The target is a haloacid dehalogenase from Fastidiosibacteraceae, possibly just one domain of the full protein. The site combines its N-terminal loop with a helix and a strand near its C-terminus.

Target sequence: MIYIHPKTQALIFDCDGTIADTMVIHNEAWHTIAQRYRFNLSPDELAHYNGIPTLQILQMLTTSEDKKRFDLHKMVHEKENLAEEKMDRVIAIQPVLDLINRYHQKLPMVVISGGMRRNVVKTLEALDIASHFEFIITADDDHPTKDTPEAFTLIADRLGVDHDKCHVFEDGKPGLINAVKANMMVTDIRTFYP

Starting minibinder, 79 residues: MATREEREEEREERLEILEERFEVLDDILEEGIEIFQKELENADEESEEKIVKAYNRFMFLANVAAANLLEEYEEVEEE

Predicted complex (target, then binder):
């Protein structure tokens, strides 16, 4: 069971790897794209960029010569389509789903994800929790990425909640570091994995 | 064998102790979080990773402690 400090006034969730057990699906999609376009991609690099939007990851992984040959936006769509094809059975990370259902209508809840809106919304609908959130932030939105603390502080400001009364749930290093830098309580969901 | 009244008094005393332990847990959580956040303000890139790792371990231990307290609380409620 995930414990929440009584001072907490808002909950902020990552989606993939935090709410939904979907990281294998995304890693498989990345592997396929890396093979199609013949660029190197190690598991350590994927872990390093966990939570960063697909387009930014591709920009960091491709050379100037690759960018002359590749349409990065097309690669984003291909990667996201591959992931979507395998989301016919979304499995929740149960301690997080239990937490969301426990605080539904008691605390405001928000999703922030590096994924595309189509996939994030499909995931939340499959788990019957899409309506539980005040708003959902995705890679489609004009919002700071999780490699800055502003990704989190702007959410708190929009909610009208003090930063130190927000609790962030994440499985990716950029989000974990920057949520702490945002002066928020943070839980690494990987400590609750089976 | 304890009377019904004696069992209810013992139950109430156990609940009070558990509530005090939750208050201690909450104080430890708040103090610990503040320390880690302050250390992170002064950290270089290498230190950031170590501080966040320590923070994650601290938060995990707090969750273990909270889970144990919740189990005890639920057991008392069921008696």
């Amino acid at each position: 069971m995930i414990y929440i400090h009584p001072k907490t006034q808002a909950l902020i969730f990552d989606c993939d790897g935090t709410i939904a057990d979907t990281m294998v699906i995304h890693n498989e999609a990345w592997h396929t794209i890396a093979q199609r376009y013949r660029f190197n991609l190690s598991p350590d690099e994927l872990a390093h960029y966990n939570g960063i939007p697909t387009l930014q990851i591709l920009q960091m992984l491709t050379t100037s010569e690759d960018k002359k040959r590749f349409d990065l936006h097309k690669m984003v769509h291909e990667k996201e389509n591959l992931a979507e094809e395998k989301m016919d059975r979304v499995i929740a990370i149960q301690p997080v789903l239990d937490l969301i259902n426990r605080y539904h209508q008691k605390l405001p809840m928000v999703v922030i994800s590096g994924g595309m809106r189509r996939n994030v919304v499909k995931t939340l609908e499959a788990l019957d929790i899409a309506s539980h959130f005040e708003f959902i932030i995705t890679a489609d939105d004009d919002h700071p990425t999780k490699d800055t603390p502003e990704a989190f502080t702007l959410i708190a400001d929009r909610l009208g909640v003090d930063h130190d009364k927000c609790h962030v749930f994440e499985d990716g290093k950029p989000g974990l570091i920057n949520a702490v830098k945002a002066n928020m309580m943070v839980t690494d969901i990987r400590t609750f994995y089976p | 064998m304890a009377t019904r009244e004696e069992r209810e008094e013992e139950r109430e005393e156990r609940l009070e102790i558990l509530e005090e332990r939750f208050e201690v847990l909450d104080d430890i959580l708040e103090e610990g979080i503040e320390i880690f956040q302050k250390e992170l303000e002064n950290a270089d890139e290498e230190s950031e990773e170590k501080i966040v790792k320590a923070y994650n371990r601290f938060m995990f231990l707090a969750n273990v402690a909270a889970a144990n307290l919740l189990e005890e609380y639920e057991e008392v409620e069921e008696e």

Nothing here is measured in a lab: the structures are computed, and each outcome reflects how a prediction model rates the interface.

The binder's first helix runs from target Tyr3 and His5 across Met185 to Val180 and Lys181. Its second helix returns past target Ile177, Val186 and Asp188 to the N-terminal loop. Each design is compared with the baseline, meaning the best sequence so far, and mutations are kept only when they improve on it.

M59R makes the design much less likely to bind, by the model. Binder Met59, on the second helix, only grazes target His167, Val186 and Thr187, yet with arginine the model finds no reliable placement. A charged group probably pays a high price for shedding water against this strand.

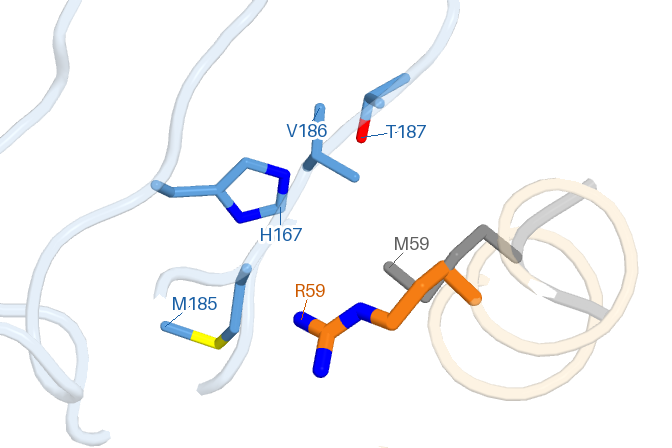
M59R near target His167, Met185, Val186 and Thr187, with the old side chain gray, the new one orange and target residues blue. Only one of the repeated predictions is pictured each time, with dashes for its possible hydrogen bonds; the text goes by what most predictions agree on, which may be fewer bonds.

Q37H+Y55F ranks worse. Binder Gln37 rests against target Asn183 and hydrogen-bonds to the Met184 backbone, while binder Tyr55 covers target Val180 and Val186 and bonds to the latter's backbone. The mutations alter both polar groups, but the resulting pose is too uncertain to show which matters.

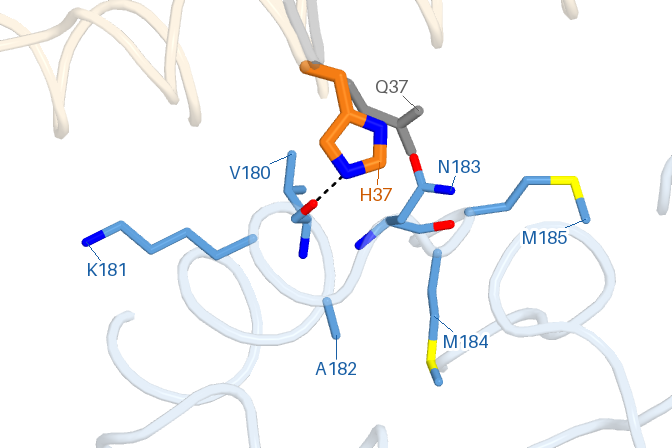
Q37H beside target Lys181, Asn183 and Met184.

With E30L+L40K, predicted binding is sharply reduced. On the first helix, Glu30 forms a salt bridge with target Lys7, and Leu40 lies against target Val180 and Lys181. Leucine cannot make that bridge, and the new lysine would sit near a like charge. Either could explain why the binder no longer docks convincingly.

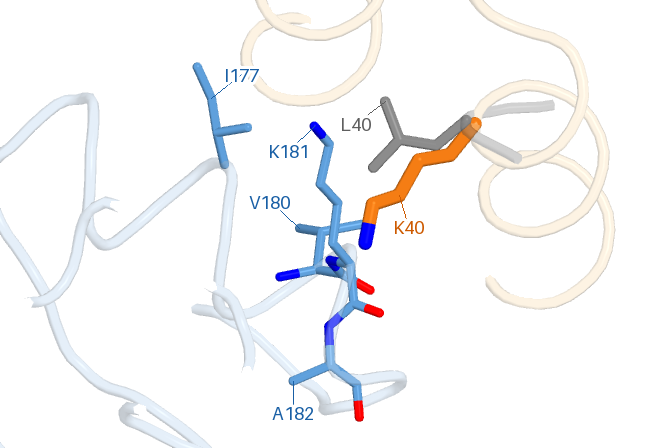
L40K laid onto the earlier pose, with target Ile177, Val180 and Lys181.

Q37K+V52L ranks better and becomes the baseline. Binder position 37 trades target Asn183 and Met184 for contact with Lys181. On the second helix, Leu52 reaches target Leu176 as well as the Ile177 that valine touched. Fuller hydrophobic coverage is a plausible benefit, though neither mutation is tested alone.

The pose also shifts. Binder Phe22 and Asp26 lose their contacts with target Tyr3, Asp26 changes how it hydrogen-bonds to target His5, and binder Leu29 and Ile33 pick up target His5 and Asn183, respectively.

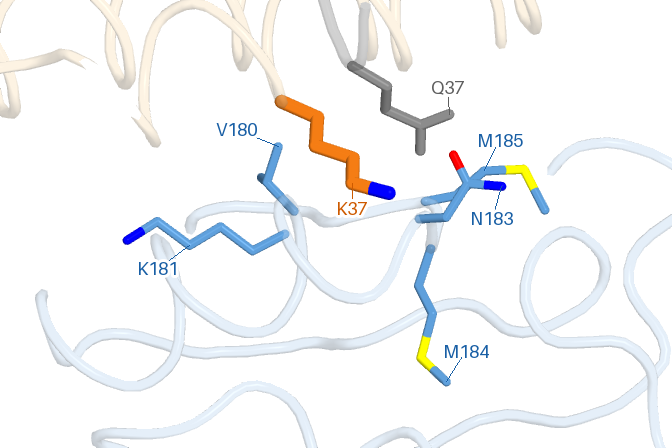
Q37K with target Val180, Lys181, Asn183 and Met184.

L25K+E48F ranks far worse. Binder Leu25 only brushes target His5, whereas binder Glu48 now lies along target Lys173 and Ile177, pairing its charge with the lysine. Phenylalanine cannot replace that salt bridge. This is a reasonable suspect, but with two mutations and no dependable pose, it remains an inference.

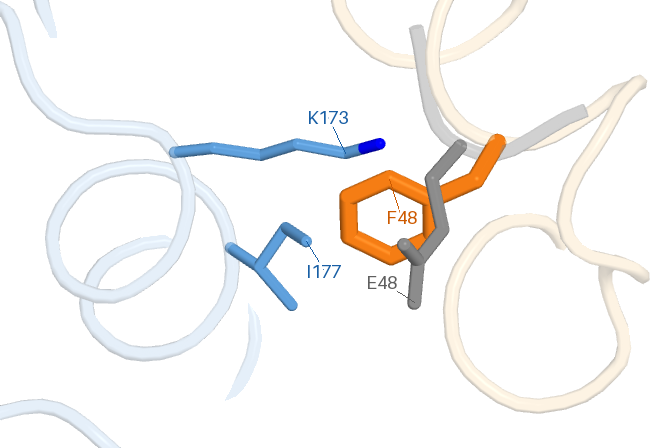
E48F superimposed on the earlier pose, next to target Lys173 and Ile177.

K37M+E48G greatly reduces predicted binding. It replaces the binder lysine touching target Lys181 and again removes the glutamate paired with target Lys173, leaving the model unsure where the binder sits. Glycine also tends to destabilize helices, so the cost may go beyond lost contacts.

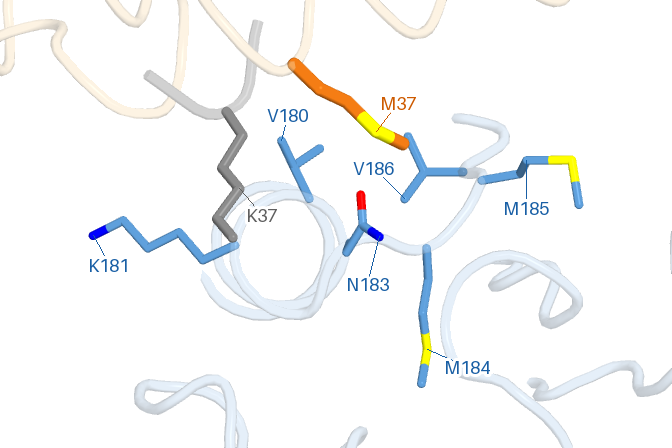
K37M near target Val180, Lys181 and Asn183.

F36Y leaves predicted binding essentially unchanged and is not kept. Either ring at this first-helix position makes only glancing contact with target Val180, so the added hydroxyl appears to have little to do.

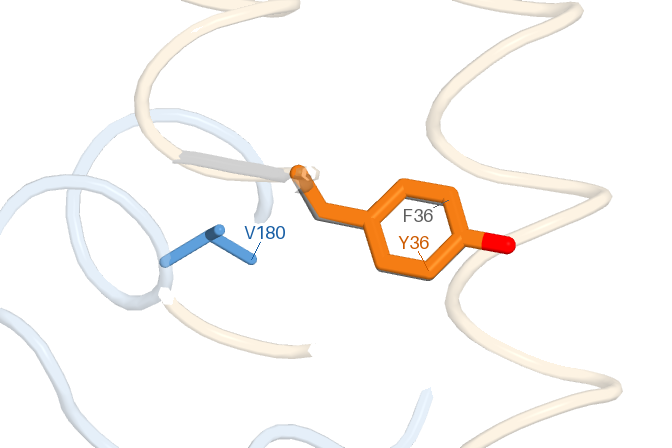
F36Y alongside target Val180.

The L52V+N56F design is far less likely to bind, by the model. It shortens the binder leucine covering target Leu176 and Ile177, and puts a bulky ring where binder Asn56 hydrogen-bonds to the backbone of target Asp188. No trustworthy pose emerges. Since the starting design accommodates Val52, I suspect N56F more, although its effect is not isolated.

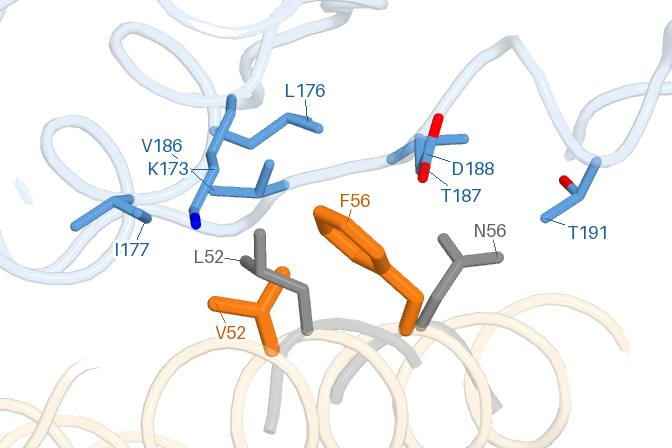
L52V+N56F with target Leu176, Ile177 and Asp188.

For N63W+A66S, the ranking is much worse. Binder Asn63 touches target Tyr3 and Ile4 and hydrogen-bonds to the Tyr3 backbone, while tryptophan keeps only the packing against Tyr3. Binder Ala66 meets target His5 and Pro6, and serine keeps only His5. Binder Val64 also loses Tyr3. The second helix seems to fit the loop less closely, and a new bond from binder Asn56 to target Asp188 does not make up for it.

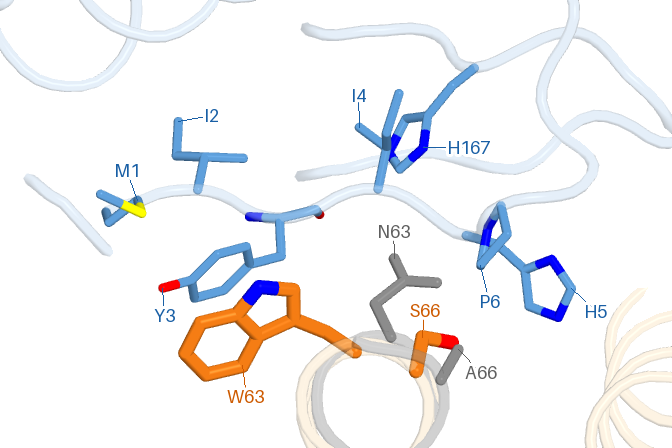
N63W+A66S against target Tyr3, Ile4, His5 and Pro6.

Y55F+N63Y reduces predicted binding. Binder Phe55 still covers target Val180 and Val186 but lacks the hydroxyl that bonded to the Met184 and Val186 backbones. Binder Tyr63 gives up the bond to target Tyr3, adds contact with His167 and Met185, and bonds to the Val186 backbone itself. Meanwhile, binder Ile33 and Glu41 lose target Asn183 and Lys181. New contacts at one position do not guarantee a better interface overall.

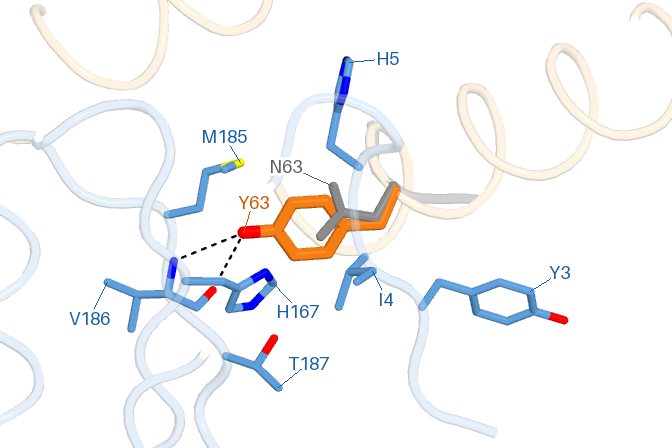
N63Y among target Tyr3, Ile4, His167, Met185 and Val186.

L29M+M59W ranks far below the baseline. Binder Leu29 spans target His5 and Met185, whereas methionine touches only His5. Binder Trp59 contacts target Met185 just as Met59 does, and binder Glu41 loses target Lys181. The large ring may be awkward to accommodate, but these modest contact changes do not fully explain the drop.

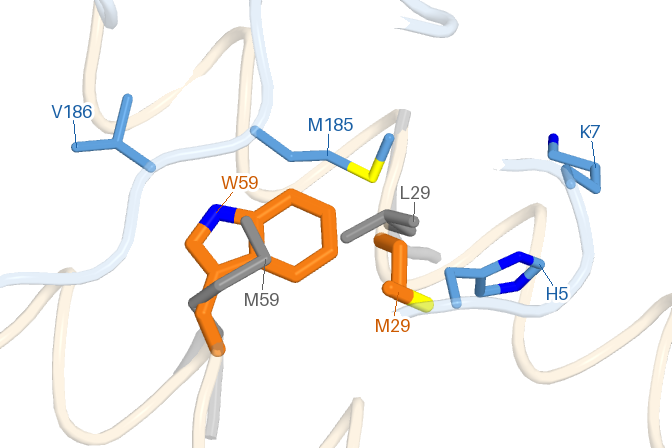
L29M+M59W around target His5 and Met185.

I33R improves predicted binding and joins the baseline. On the first helix, isoleucine simply rests against target Asn183, while arginine donates a hydrogen bond to that residue's backbone. Binder Asp26 also gains a salt bridge with target Lys7. A long polar side chain appears to suit this loop, though some of the benefit may come through the new charge pair.

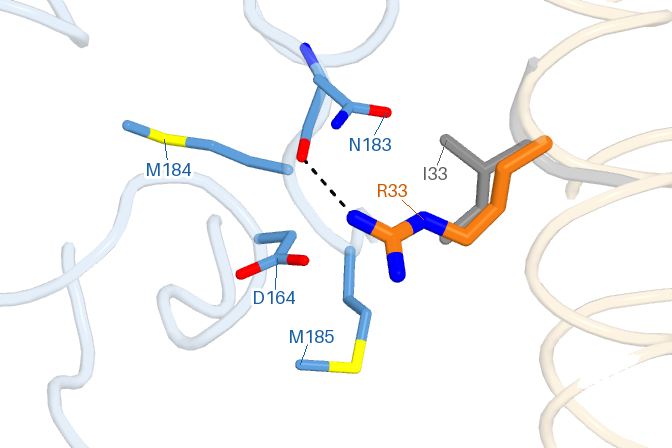
I33R with target Asp164, Asn183 and Met184.

D26N makes the design less likely to bind, by the model. Binder Asp26 engages both target His5 and Lys7. Asparagine, similar in shape but neutral, keeps the His5 hydrogen bond and loses the salt bridge, which suggests that charge matters here. Binder Phe22 gains contact with both of these target residues, while binder Tyr55 loses its bond to target Val186.

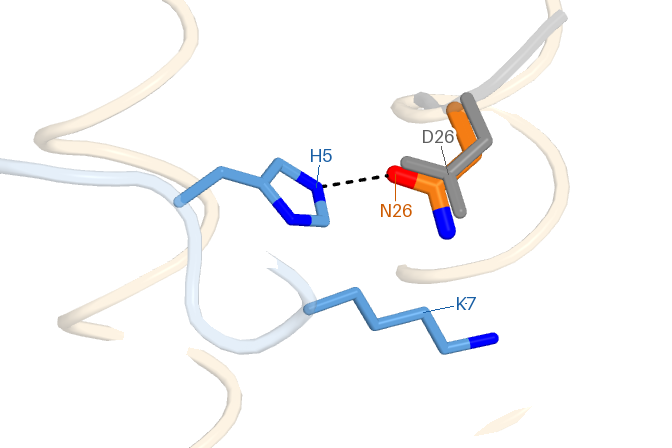
D26N beside target His5 and Lys7.

D26Q ranks worse too. The longer amide touches and hydrogen-bonds to target His5, but again cannot form the Lys7 salt bridge. Binder Arg33 and Tyr55 also lose their bonds to the backbones of target Asn183 and Val186. Both neutral replacements point toward a preference for an acid.

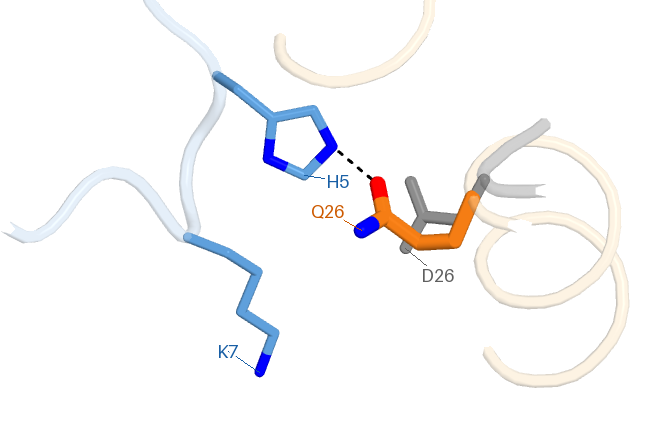
D26Q beside target His5 and Lys7.

With M59R+L61E, predicted binding is greatly reduced. Binder Arg59 keeps methionine's contact with target Met185, but binder Tyr55 loses its bonds to the target backbone at Met184 and Val186. Binder position 61 has no consistent target contact before or after. Because M59R alone is so costly in the starting design, arginine is the likelier cause.

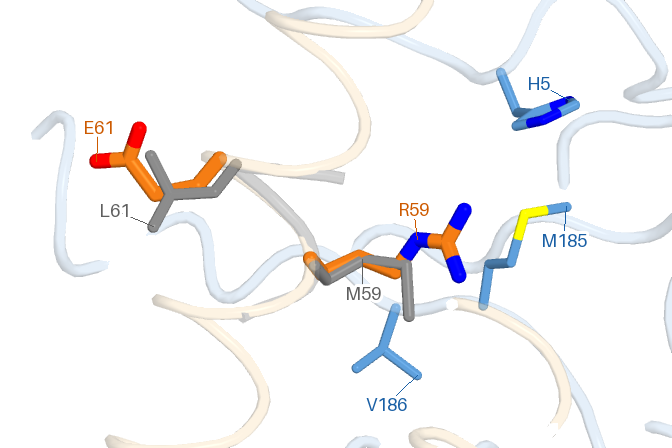
M59R+L61E with target His5, Met185 and Val186.

K37Y+E49S ranks much worse. Binder Tyr37 retains contact with target Lys181, while binder position 49 exchanges a salt bridge to target Arg190 for a hydrogen bond to Lys173. Binder Leu40, Glu41 and Phe60 lose target Ile177, Lys181 and Tyr3, respectively. The missing charge, the added bulk or both may disturb how the helices sit.

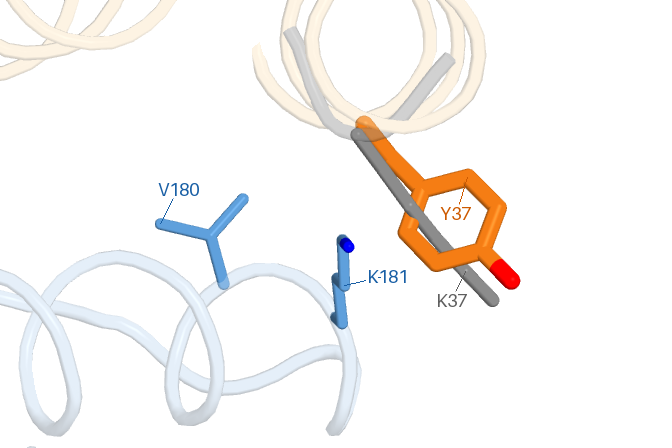
K37Y next to target Val180 and Lys181.

Y55H+L70Q is more likely to bind, by the model, and both mutations enter the baseline. Binder His55 keeps a ring against target Val180 and Val186 without tyrosine's backbone hydrogen bonds, and binder Gln70 touches target Pro6 as leucine did. The contacts do not explain the gain, but they do show that those bonds are dispensable in this combination.

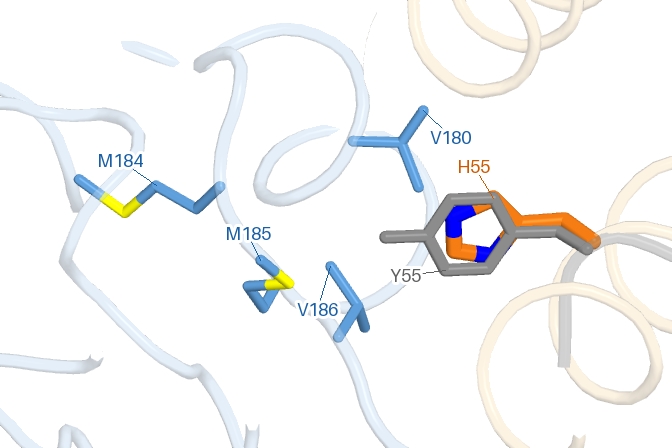
Y55H with target Val180, Met184 and Val186.

E30D ranks about the same, so the baseline keeps glutamate. Although binder Glu30 pairs with target Lys7 in the starting pose, neither acid has a lasting target contact in the current one. That probably explains why shortening it matters so little.

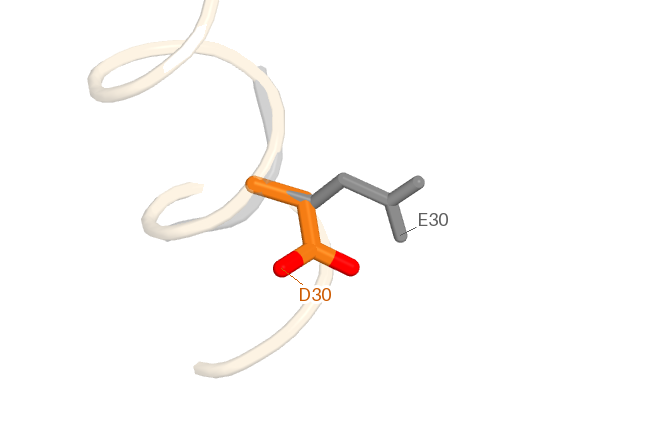
E30D, with no target residue close enough to be drawn.

The best design overall is I33R+Q37K+V52L+Y55H+L70Q. It ranks far better than the start, and the model is confident in its interface.

Final sequence: MATREEREEEREERLEILEERFEVLDDILEEGREIFKKELENADEESEEKILKAHNRFMFLANVAAANLQEEYEEVEEE

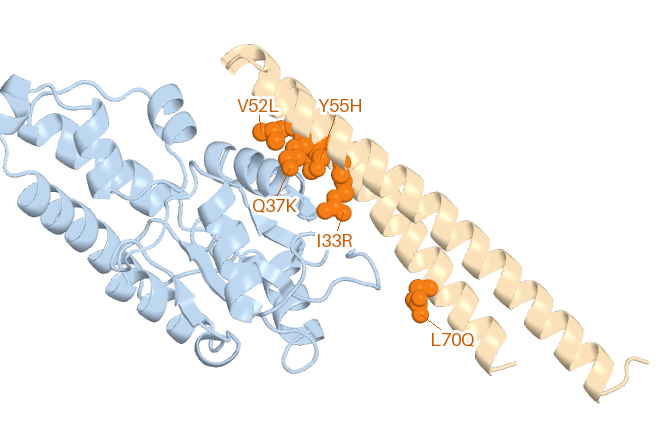
The whole final complex, with the target pale blue, the binder pale orange and side chains that differ from the start as orange spheres.

Against this target, the predictions favor a compact, mostly nonpolar center: binder Leu40 and Leu52 over target Leu176, Ile177 and Val180, a ring such as binder His55 against target Val180 and Val186, and binder Met59 on target Met185. Around it, they favor binder Arg33 and Asn56 as hydrogen-bond partners for the target backbone at Asn183 and Asp188. Binder Asp26, Glu48 and Glu49 supply acids for target Lys7, Lys173 and Arg190, with the cleanest evidence at position 26. The preferred design also has Lys37 beside target Lys181, and the small Asn63 and Ala66 against the target's N-terminal loop.

The predictions argue most directly against arginine at binder position 59 and neutral amides at 26. Designs that remove the acids at 48 or 49, put lysine at 40, or add large aromatics at 37, 56, 59 or 63 also rank worse, though those warnings come from paired mutations and are less certain.